Replacement notes for a minibinder against a DUF1573 domain-containing protein

The target was a DUF1573 domain-containing protein from Fulvivirgaceae; the name marks a domain of unknown function, and the sequence used may be only one domain of the full protein.

Target sequence: MKKTFLLLFVWAVCVVSASAQEKPAPRSEFAVELSASSLEIKTGESRDVTVHLNRSKSYSKSKGVLGVSSGLPEGITVSFEPATDVTTESIAKIAVSKTAKPGSYTLILNGTMEHKTKGATLMLTVREGEPSTAVSSIH

The site was made mostly of strands. S37, T106, I108, N110, the run from K116 to T121, and M123 lay on them, and a loop of S69, S70 and G71 sat at one edge. It offered hydroxyl groups, exposed backbone, the small residues G119 and A120, two lysines (K116 and K118) and a few greasy side chains. The binder was a 92-residue helical minibinder.

Starting design: QSLKERLEELFKLIIEKASPEDKKEVEKYIKEGRKKVEEFYKKKAEEGKSLKYMEDVMEFIIDISFQNLKMGISPLETIKIFNQLVDEAIAN

Predicted complex (target, then binder):
Amino acid sequence: MKKTFLLLFVWAVCVVSASAQEKPAPRSEFAVELSASSLEIKTGESRDVTVHLNRSKSYSKSKGVLGVSSGLPEGITVSFEPATDVTTESIAKIAVSKTAKPGSYTLILNGTMEHKTKGATLMLTVREGEPSTAVSSIH
Amino acid sequence: QSLKERLEELFKLIIEKASPEDKKEVEKYIKEGRKKVEEFYKKKAEEGKSLKYMEDVMEFIIDISFQNLKMGISPLETIKIFNQLVDEAIAN
């Protein structure tokens, strides 16, 4: 009886905590922010996205290292200019090769400062690009 | 609130938001995710990584997963991405 009551209490606490956890007190020392949360790129093309490091006062002198957490699909690459010693922003170049498969992809870009890693999600749509001057086959 | 409690809250939220059609598949990926999280802690401890390092990595993965749900990414896609991020953490 007491053990059953304790188990129900623990379960109820977990449920309540789940609801409250969606709105935790702010714990962000910085945030990674993208100029766009979704992007459409044709195969064989590239596009830029600005990556902003929104730093708190306690992180105002910190420098970041940018990366990708999600792994990269075949034919898709991400480079950052700059990738290290980033203070406020960088440019992410998303390059899609001609051999990339059209479709929807989710990329997780990250930034690391003072041993803390934060991220942002980029939803990428890859569309079939124009064939190299496809003469008579264009519809 | 402990990191383990936050993880369980994330999984519970993923299940609650899953469509009836997806619930079985979502539960399968959550079960796989639990195993991958255990593997991550074991492997990184064997590599000599600190508990703080491991918890910082998992906090990132959990935080991004909550963000993905808020963005309207489906629960099924959210747990798939979660598992991919844990796999990447294991490999690195």

Helix 3 of the binder ran along the site. Its D56 and E59 formed salt bridges with target K116, and E59 and D63 did the same with target R27. F60 lay against S69, T117, K118 and G119, I64 met G119, and N68 hydrogen-bonded to T121. Beyond that helix, I73 in a loop touched M123, while I81 and L85 on helix 4 reached T106 and I108. R6 on helix 1 sat near R27, like charge facing like. The structures and binding outcomes described here were computed, not measured. The starting design was the first baseline, and each mutant was compared with the baseline of its moment.

The first mutant was R6Y, on helix 1, where the binder's arginine had sat close to the target's R27. R6Y likely left complex formation unaffected, so the baseline stood. The pose shifted and Y6 settled against target P26. The replacement removed a like-charge pair, but that relief apparently counted for little here.

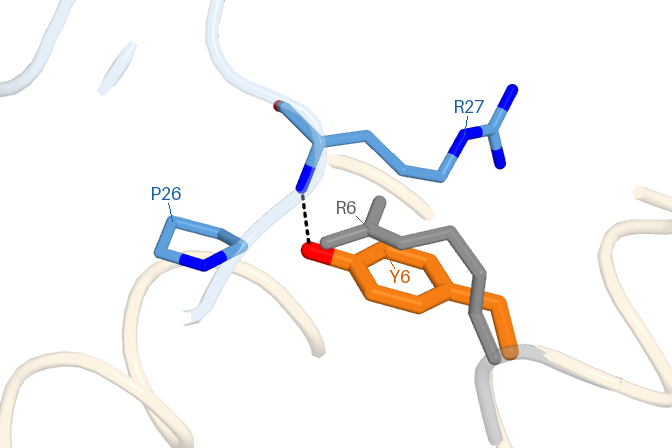
Close-up of R6Y with the old binder laid onto the new pose, old side chain gray, new one orange, and target residues P26 and R27 blue. Each close-up shows one of several predicted models, with close polar atoms joined by dashes; the description keeps to bonds found in a majority of the models.

F60L came next, in helix 3. F60 had covered target residues S69, T117, K118 and G119. The F60L variant was likely to bind the target far less avidly than the baseline, which was kept. The model could not place the mutant with any confidence, so there were no new contacts to read. Leucine is also greasy, but it is smaller and lacks the flat aromatic ring, which suggests that this patch needed the phenylalanine's breadth.

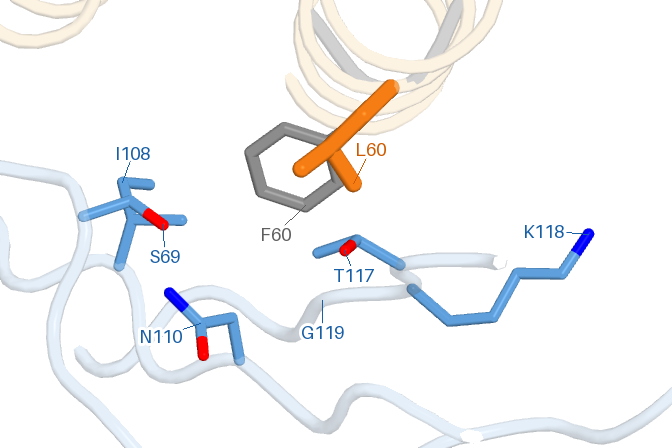
Close-up of F60L, the variant laid onto the earlier design's pose, with target residues S69, I108, N110, T117, K118 and G119.

R6M returned to helix 1 and the arginine near target R27. Per the model, binding after R6M, relative to the baseline, moved neither up nor down, and the baseline did not change. The pose shifted, and M6 held no lasting contact with the target. Like tyrosine, methionine took away the positive charge without a predicted gain, so this position seemed to tolerate quite different side chains.

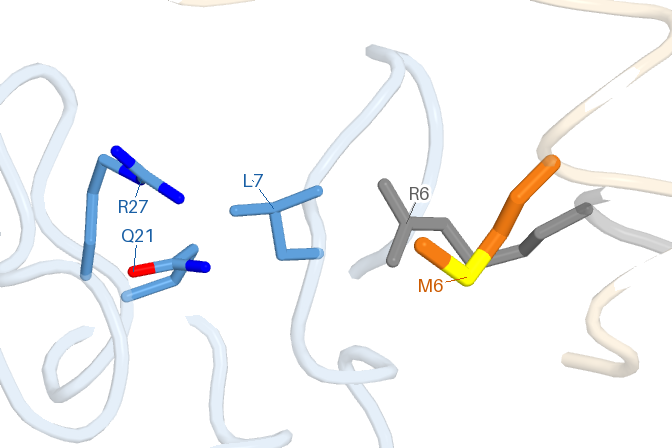
Close-up of R6M with target residues L7, Q21 and R27.

Q1L changed the first residue of the binder, in a loop, where the glutamine had no steady contact with the target. Q1L likely left complex formation unaffected, and the baseline stayed. L1 made no steady contact either, which fits a position outside the interface.

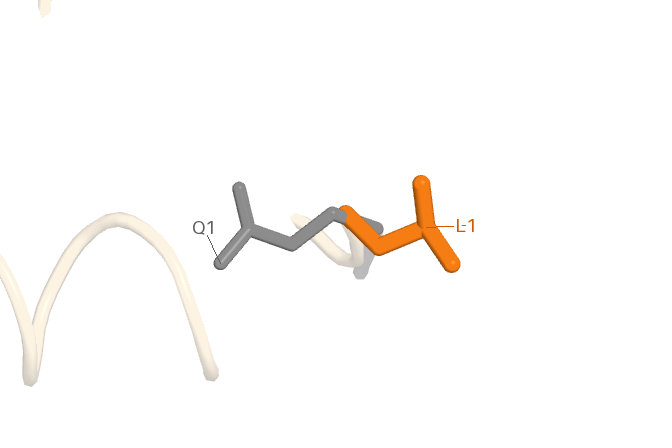
Close-up of Q1L with the old binder laid onto the new pose and no target residue close enough to be drawn.

I73Q replaced the loop isoleucine that had rested against target M123. The I73Q variant was likely to bind the target about as well as the baseline, which was retained. The pose shifted, Q73 hydrogen-bonded to T106, and D56 gained closer contact with K116. A polar contact probably made up for the lost greasy one, though the shift elsewhere may have helped.

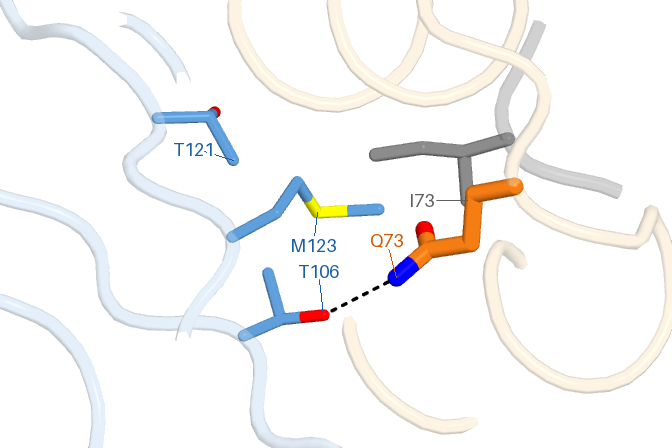
Close-up of I73Q with target residues T106, T121 and M123.

N68A took away a helix 3 asparagine that had hydrogen-bonded to target T121. Per the model, binding after N68A, relative to the baseline, moved upward, and N68A became the new baseline. A68 made only slight contact with T121. The pose shifted, D56 came to lie against K116, and L85 lost its contact with I108. The contacts do not fully explain the gain; the closer fit of D56 may have contributed.

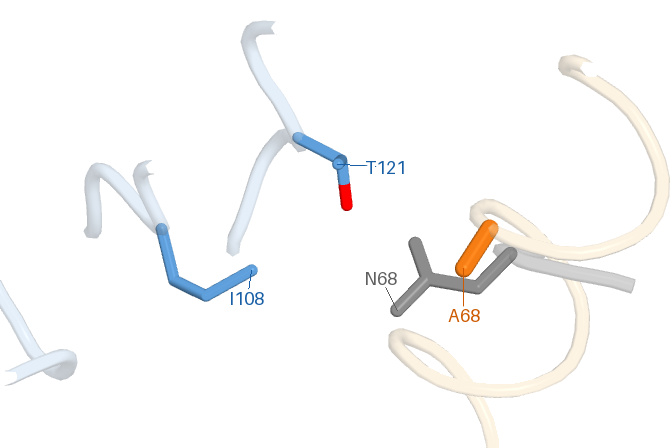
Close-up of N68A with target residues I108 and T121.

D56M was made on that baseline, in which the helix 3 aspartate both touched target K116 and formed a salt bridge with it. D56M likely disfavored complex formation strongly, and the baseline was kept. No reliable placement came out of the model. Methionine has no charge to pair with the lysine, which is the likeliest reason for the loss.

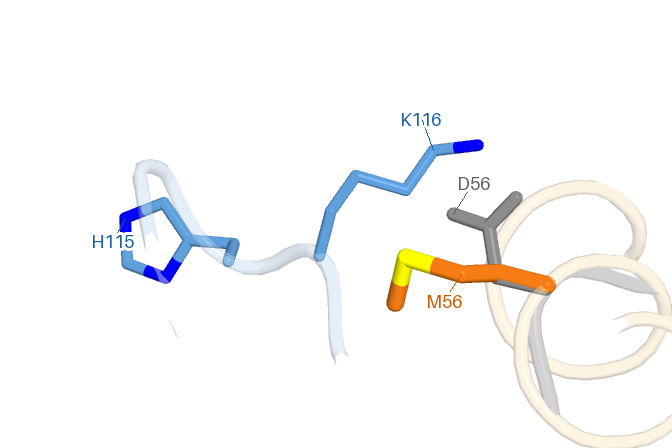
Close-up of D56M, the variant laid onto the earlier design's pose, with target residues H115 and K116.

D56K put a positive charge at the same position, again in place of the aspartate paired with K116. The D56K variant was likely to bind the target far less avidly than the baseline, which stood. The pose became a different one, and K56 had no steady contact with the target. Lysine facing lysine should repel, which probably helped to drive the binder away from its earlier position.

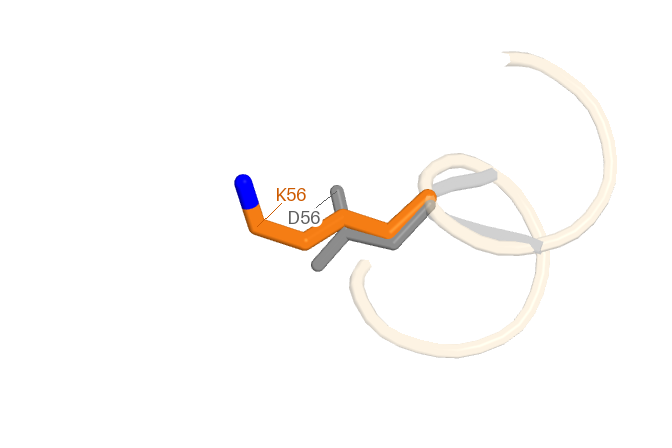
Close-up of D56K with the old binder laid onto the new pose and no target residue close enough to be drawn.

L85M was on helix 4, where the leucine now lay against target S69. Per the model, binding after L85M, relative to the baseline, moved neither up nor down, and the baseline did not change. M85 touched both S69 and I108, and I81 also reached I108, but Q67 lost its hydrogen bond to the backbone of G119. The added greasy contact and the lost polar one may have offset each other.

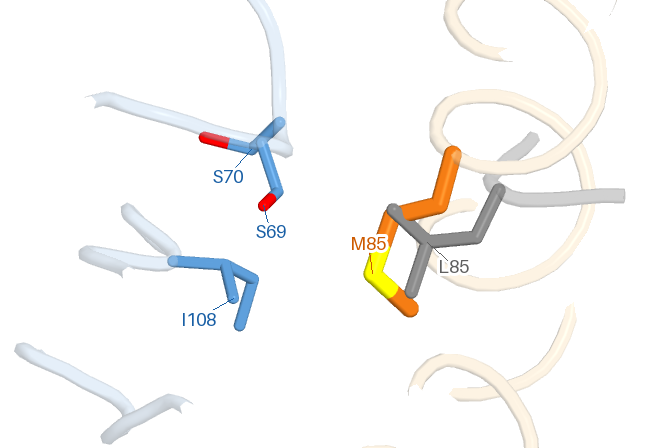
Close-up of L85M with target residues S69, S70 and I108.

Q67S shortened a helix 3 side chain that had hydrogen-bonded to the target backbone at G119 and T121. Q67S likely disfavored complex formation, so the baseline was retained. The pose shifted and S67 only grazed T121. Serine is polar too, but it is probably too short to reach the backbone as glutamine did.

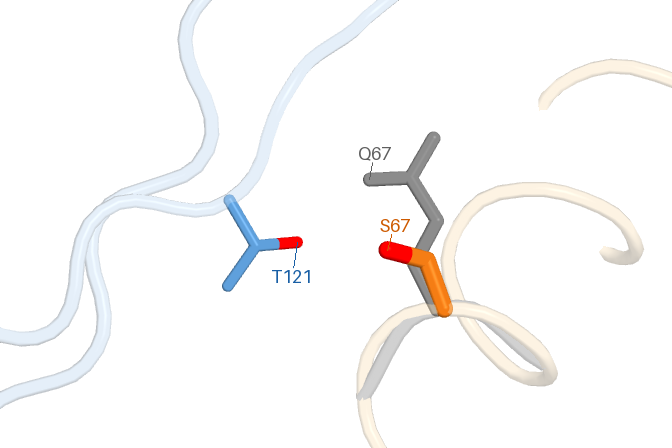
Close-up of Q67S with the old binder laid onto the new pose and target residue T121.

E59V replaced the other helix 3 acid that formed a salt bridge with target K116. The E59V variant was likely to bind the target far less avidly than the baseline, which stayed in place. The model gave no trustworthy pose. Valine carries no charge, so the lysine lost one of its partners, and D56 alone was apparently not enough.

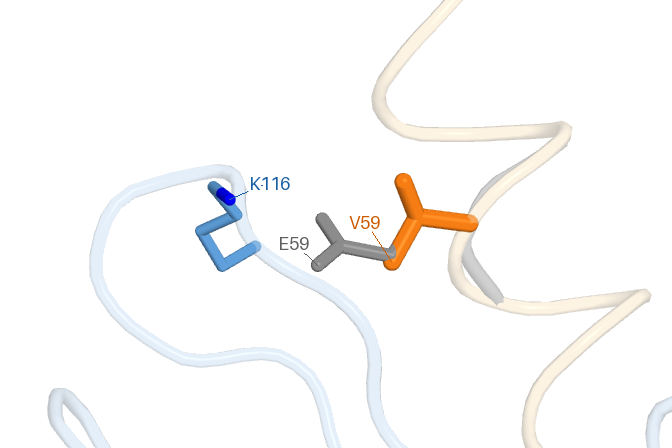
Close-up of E59V, the variant laid onto the earlier design's pose, with target residue K116.

Q84A trimmed a helix 4 glutamine that had made only light contact with target S70 and G71. Per the model, binding after Q84A, relative to the baseline, moved upward, and the baseline now carried N68A+Q84A. A84 itself did little more than brush S70. The pose shifted, and E88, one helical turn further on, came to touch S69 and hydrogen-bond to the backbone of S70. The smaller alanine may have left room for that.

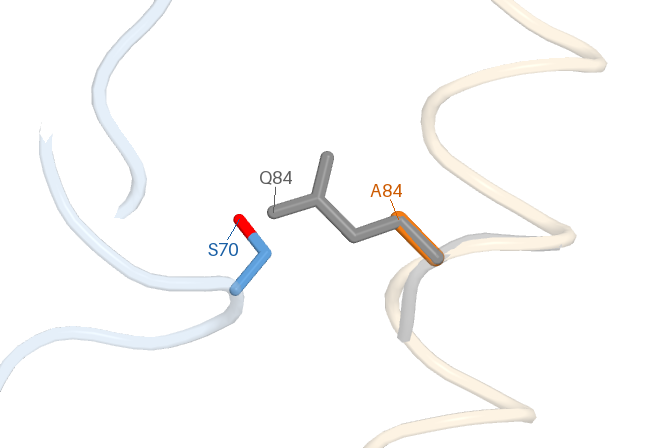
Close-up of Q84A with the old binder laid onto the new pose and target residue S70.

E21K reversed a charge on helix 2, at a residue with no steady contact with the target. E21K likely left complex formation unaffected, and the baseline stood. K21 made no steady contact either, although the pose shifted. The position seemed too far from the site for its charge to matter much.

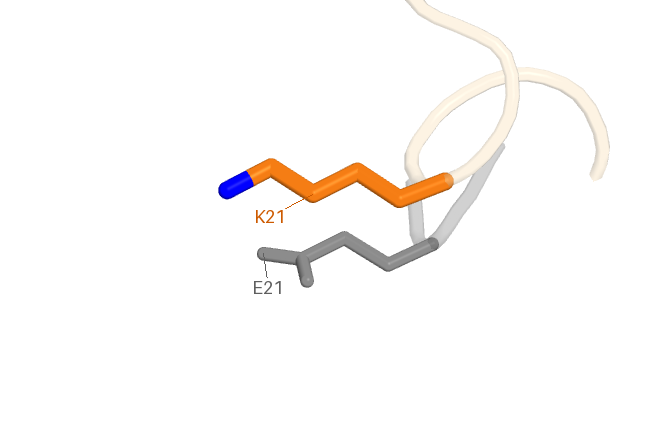
Close-up of E21K with no target residue close enough to be drawn.

D56S tried a small polar residue in place of the aspartate paired with target K116. The D56S variant was likely to bind the target less avidly than the baseline, which was kept. S56 made only faint contact with H115, and E88 lost its contact with S69. Serine is polar but uncharged, so it could not replace the salt bridge.

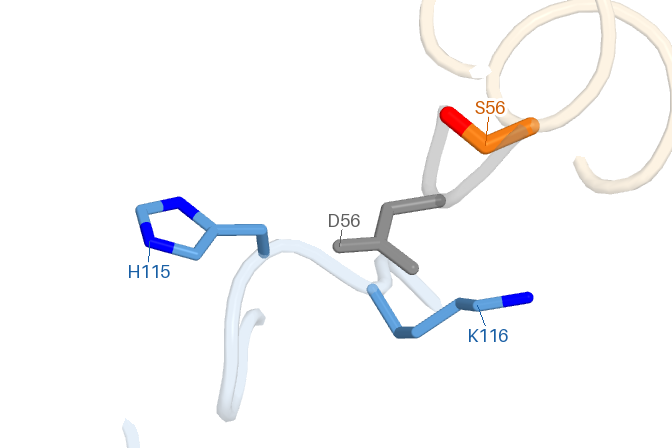
Close-up of D56S with target residues H115 and K116.

E88S removed the helix 4 glutamate that touched target S69 and S70 and hydrogen-bonded to the backbone of S70. Per the model, binding after E88S, relative to the baseline, moved downward, and the baseline did not change. The pose shifted, S88 hardly met S69, and M71 moved against S37. The shorter serine probably could not keep the backbone bond, and the new M71 contact did not make up for it.

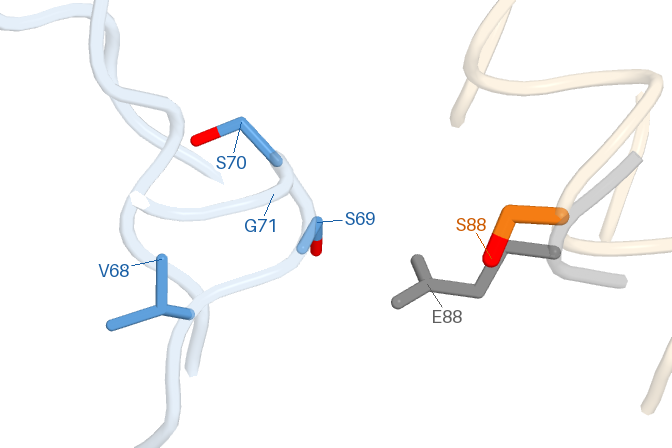
Close-up of E88S with target residues V68, S69, S70 and G71.

L85Y placed a large aromatic residue on helix 4, where the leucine lay against target S69 and S70. L85Y likely disfavored complex formation strongly, and the baseline was retained. Y85 touched T106 and hydrogen-bonded to its backbone, but in a different pose. The bulkier ring probably did not fit the earlier arrangement, and its new contacts did not compensate.

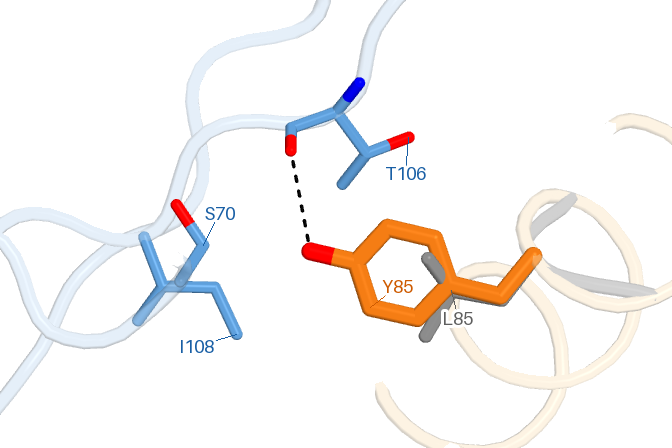
Close-up of L85Y with the old binder laid onto the new pose and target residues S70, T106 and I108.

M71K replaced a methionine near the end of helix 3 that lay against target T121 and M123. The M71K variant was likely to bind the target more avidly than the baseline, and it was carried forward as the new one. The pose shifted; K71 lay against S37 and hydrogen-bonded to both the side chain and the backbone of T121. A long side chain with a polar tip probably suited this hydroxyl-rich spot better than a purely greasy one.

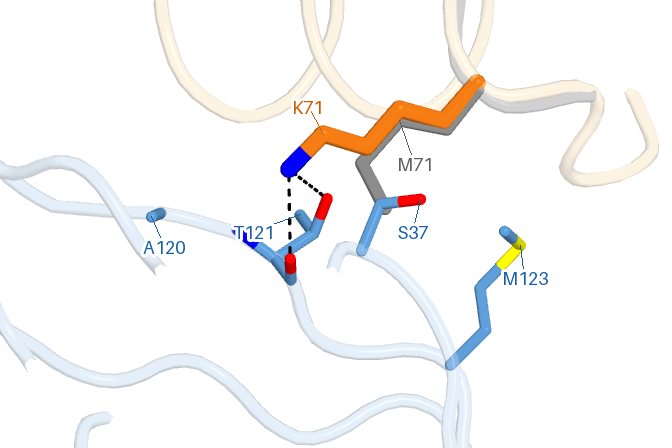
Close-up of M71K with the old binder laid onto the new pose and target residues S37, A120, T121 and M123.

I64W enlarged a helix 3 isoleucine that lay against target I108, G119 and A120. Per the model, binding after I64W, relative to the baseline, moved sharply downward, so the baseline stood. The model no longer offered a dependable pose. Tryptophan is greasy but much larger, and probably too bulky to sit against the small G119 and A120.

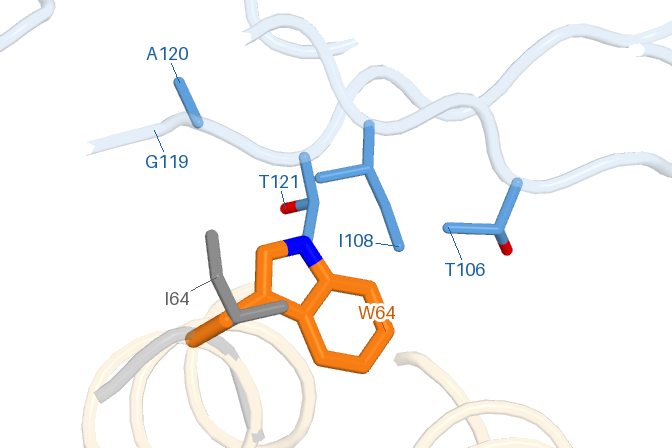
Close-up of I64W, the variant laid onto the earlier design's pose, with target residues T106, I108, G119, A120 and T121.

The overall best was therefore the starting design with N68A+Q84A+M71K, predicted to bind far more avidly than the start.

Final design: QSLKERLEELFKLIIEKASPEDKKEVEKYIKEGRKKVEEFYKKKAEEGKSLKYMEDVMEFIIDISFQALKKGISPLETIKIFNALVDEAIAN

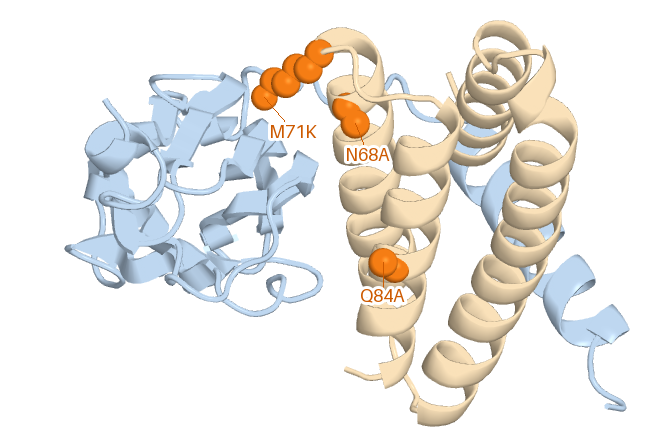
The whole final complex, target pale blue and binder pale orange, with the side chains that differ from the start shown as orange spheres.

For this target, the predictions favored a binder whose helix 3 carried most of the interface. Binder positions 56 and 59 called for acids facing K116: every uncharged or positive replacement tried at 56 lost, as did valine at 59. Position 60 favored a broad aromatic over leucine, and 64 a mid-sized greasy residue over tryptophan. Position 67 favored a side chain long enough to hydrogen-bond to the backbone of G119 and T121, and 71 a long one with a polar end for T121. Alanine was favored at 68, for reasons the contacts leave open. On helix 4, position 84 favored a small residue, 88 a glutamate reaching the S70 backbone, and 85 a flexible greasy residue, leucine or methionine, rather than tyrosine. Position 73 accepted isoleucine or glutamine, and the replacements tried at 1, 6 and 21 made little difference. The things to avoid were losing the negative charge beside K116, adding bulk against G119 and A120, and shortening the side chains that reach the target's backbone. One possible weak point was left untested: the binder's own K52 sat near K116 in the final model, like charge near like.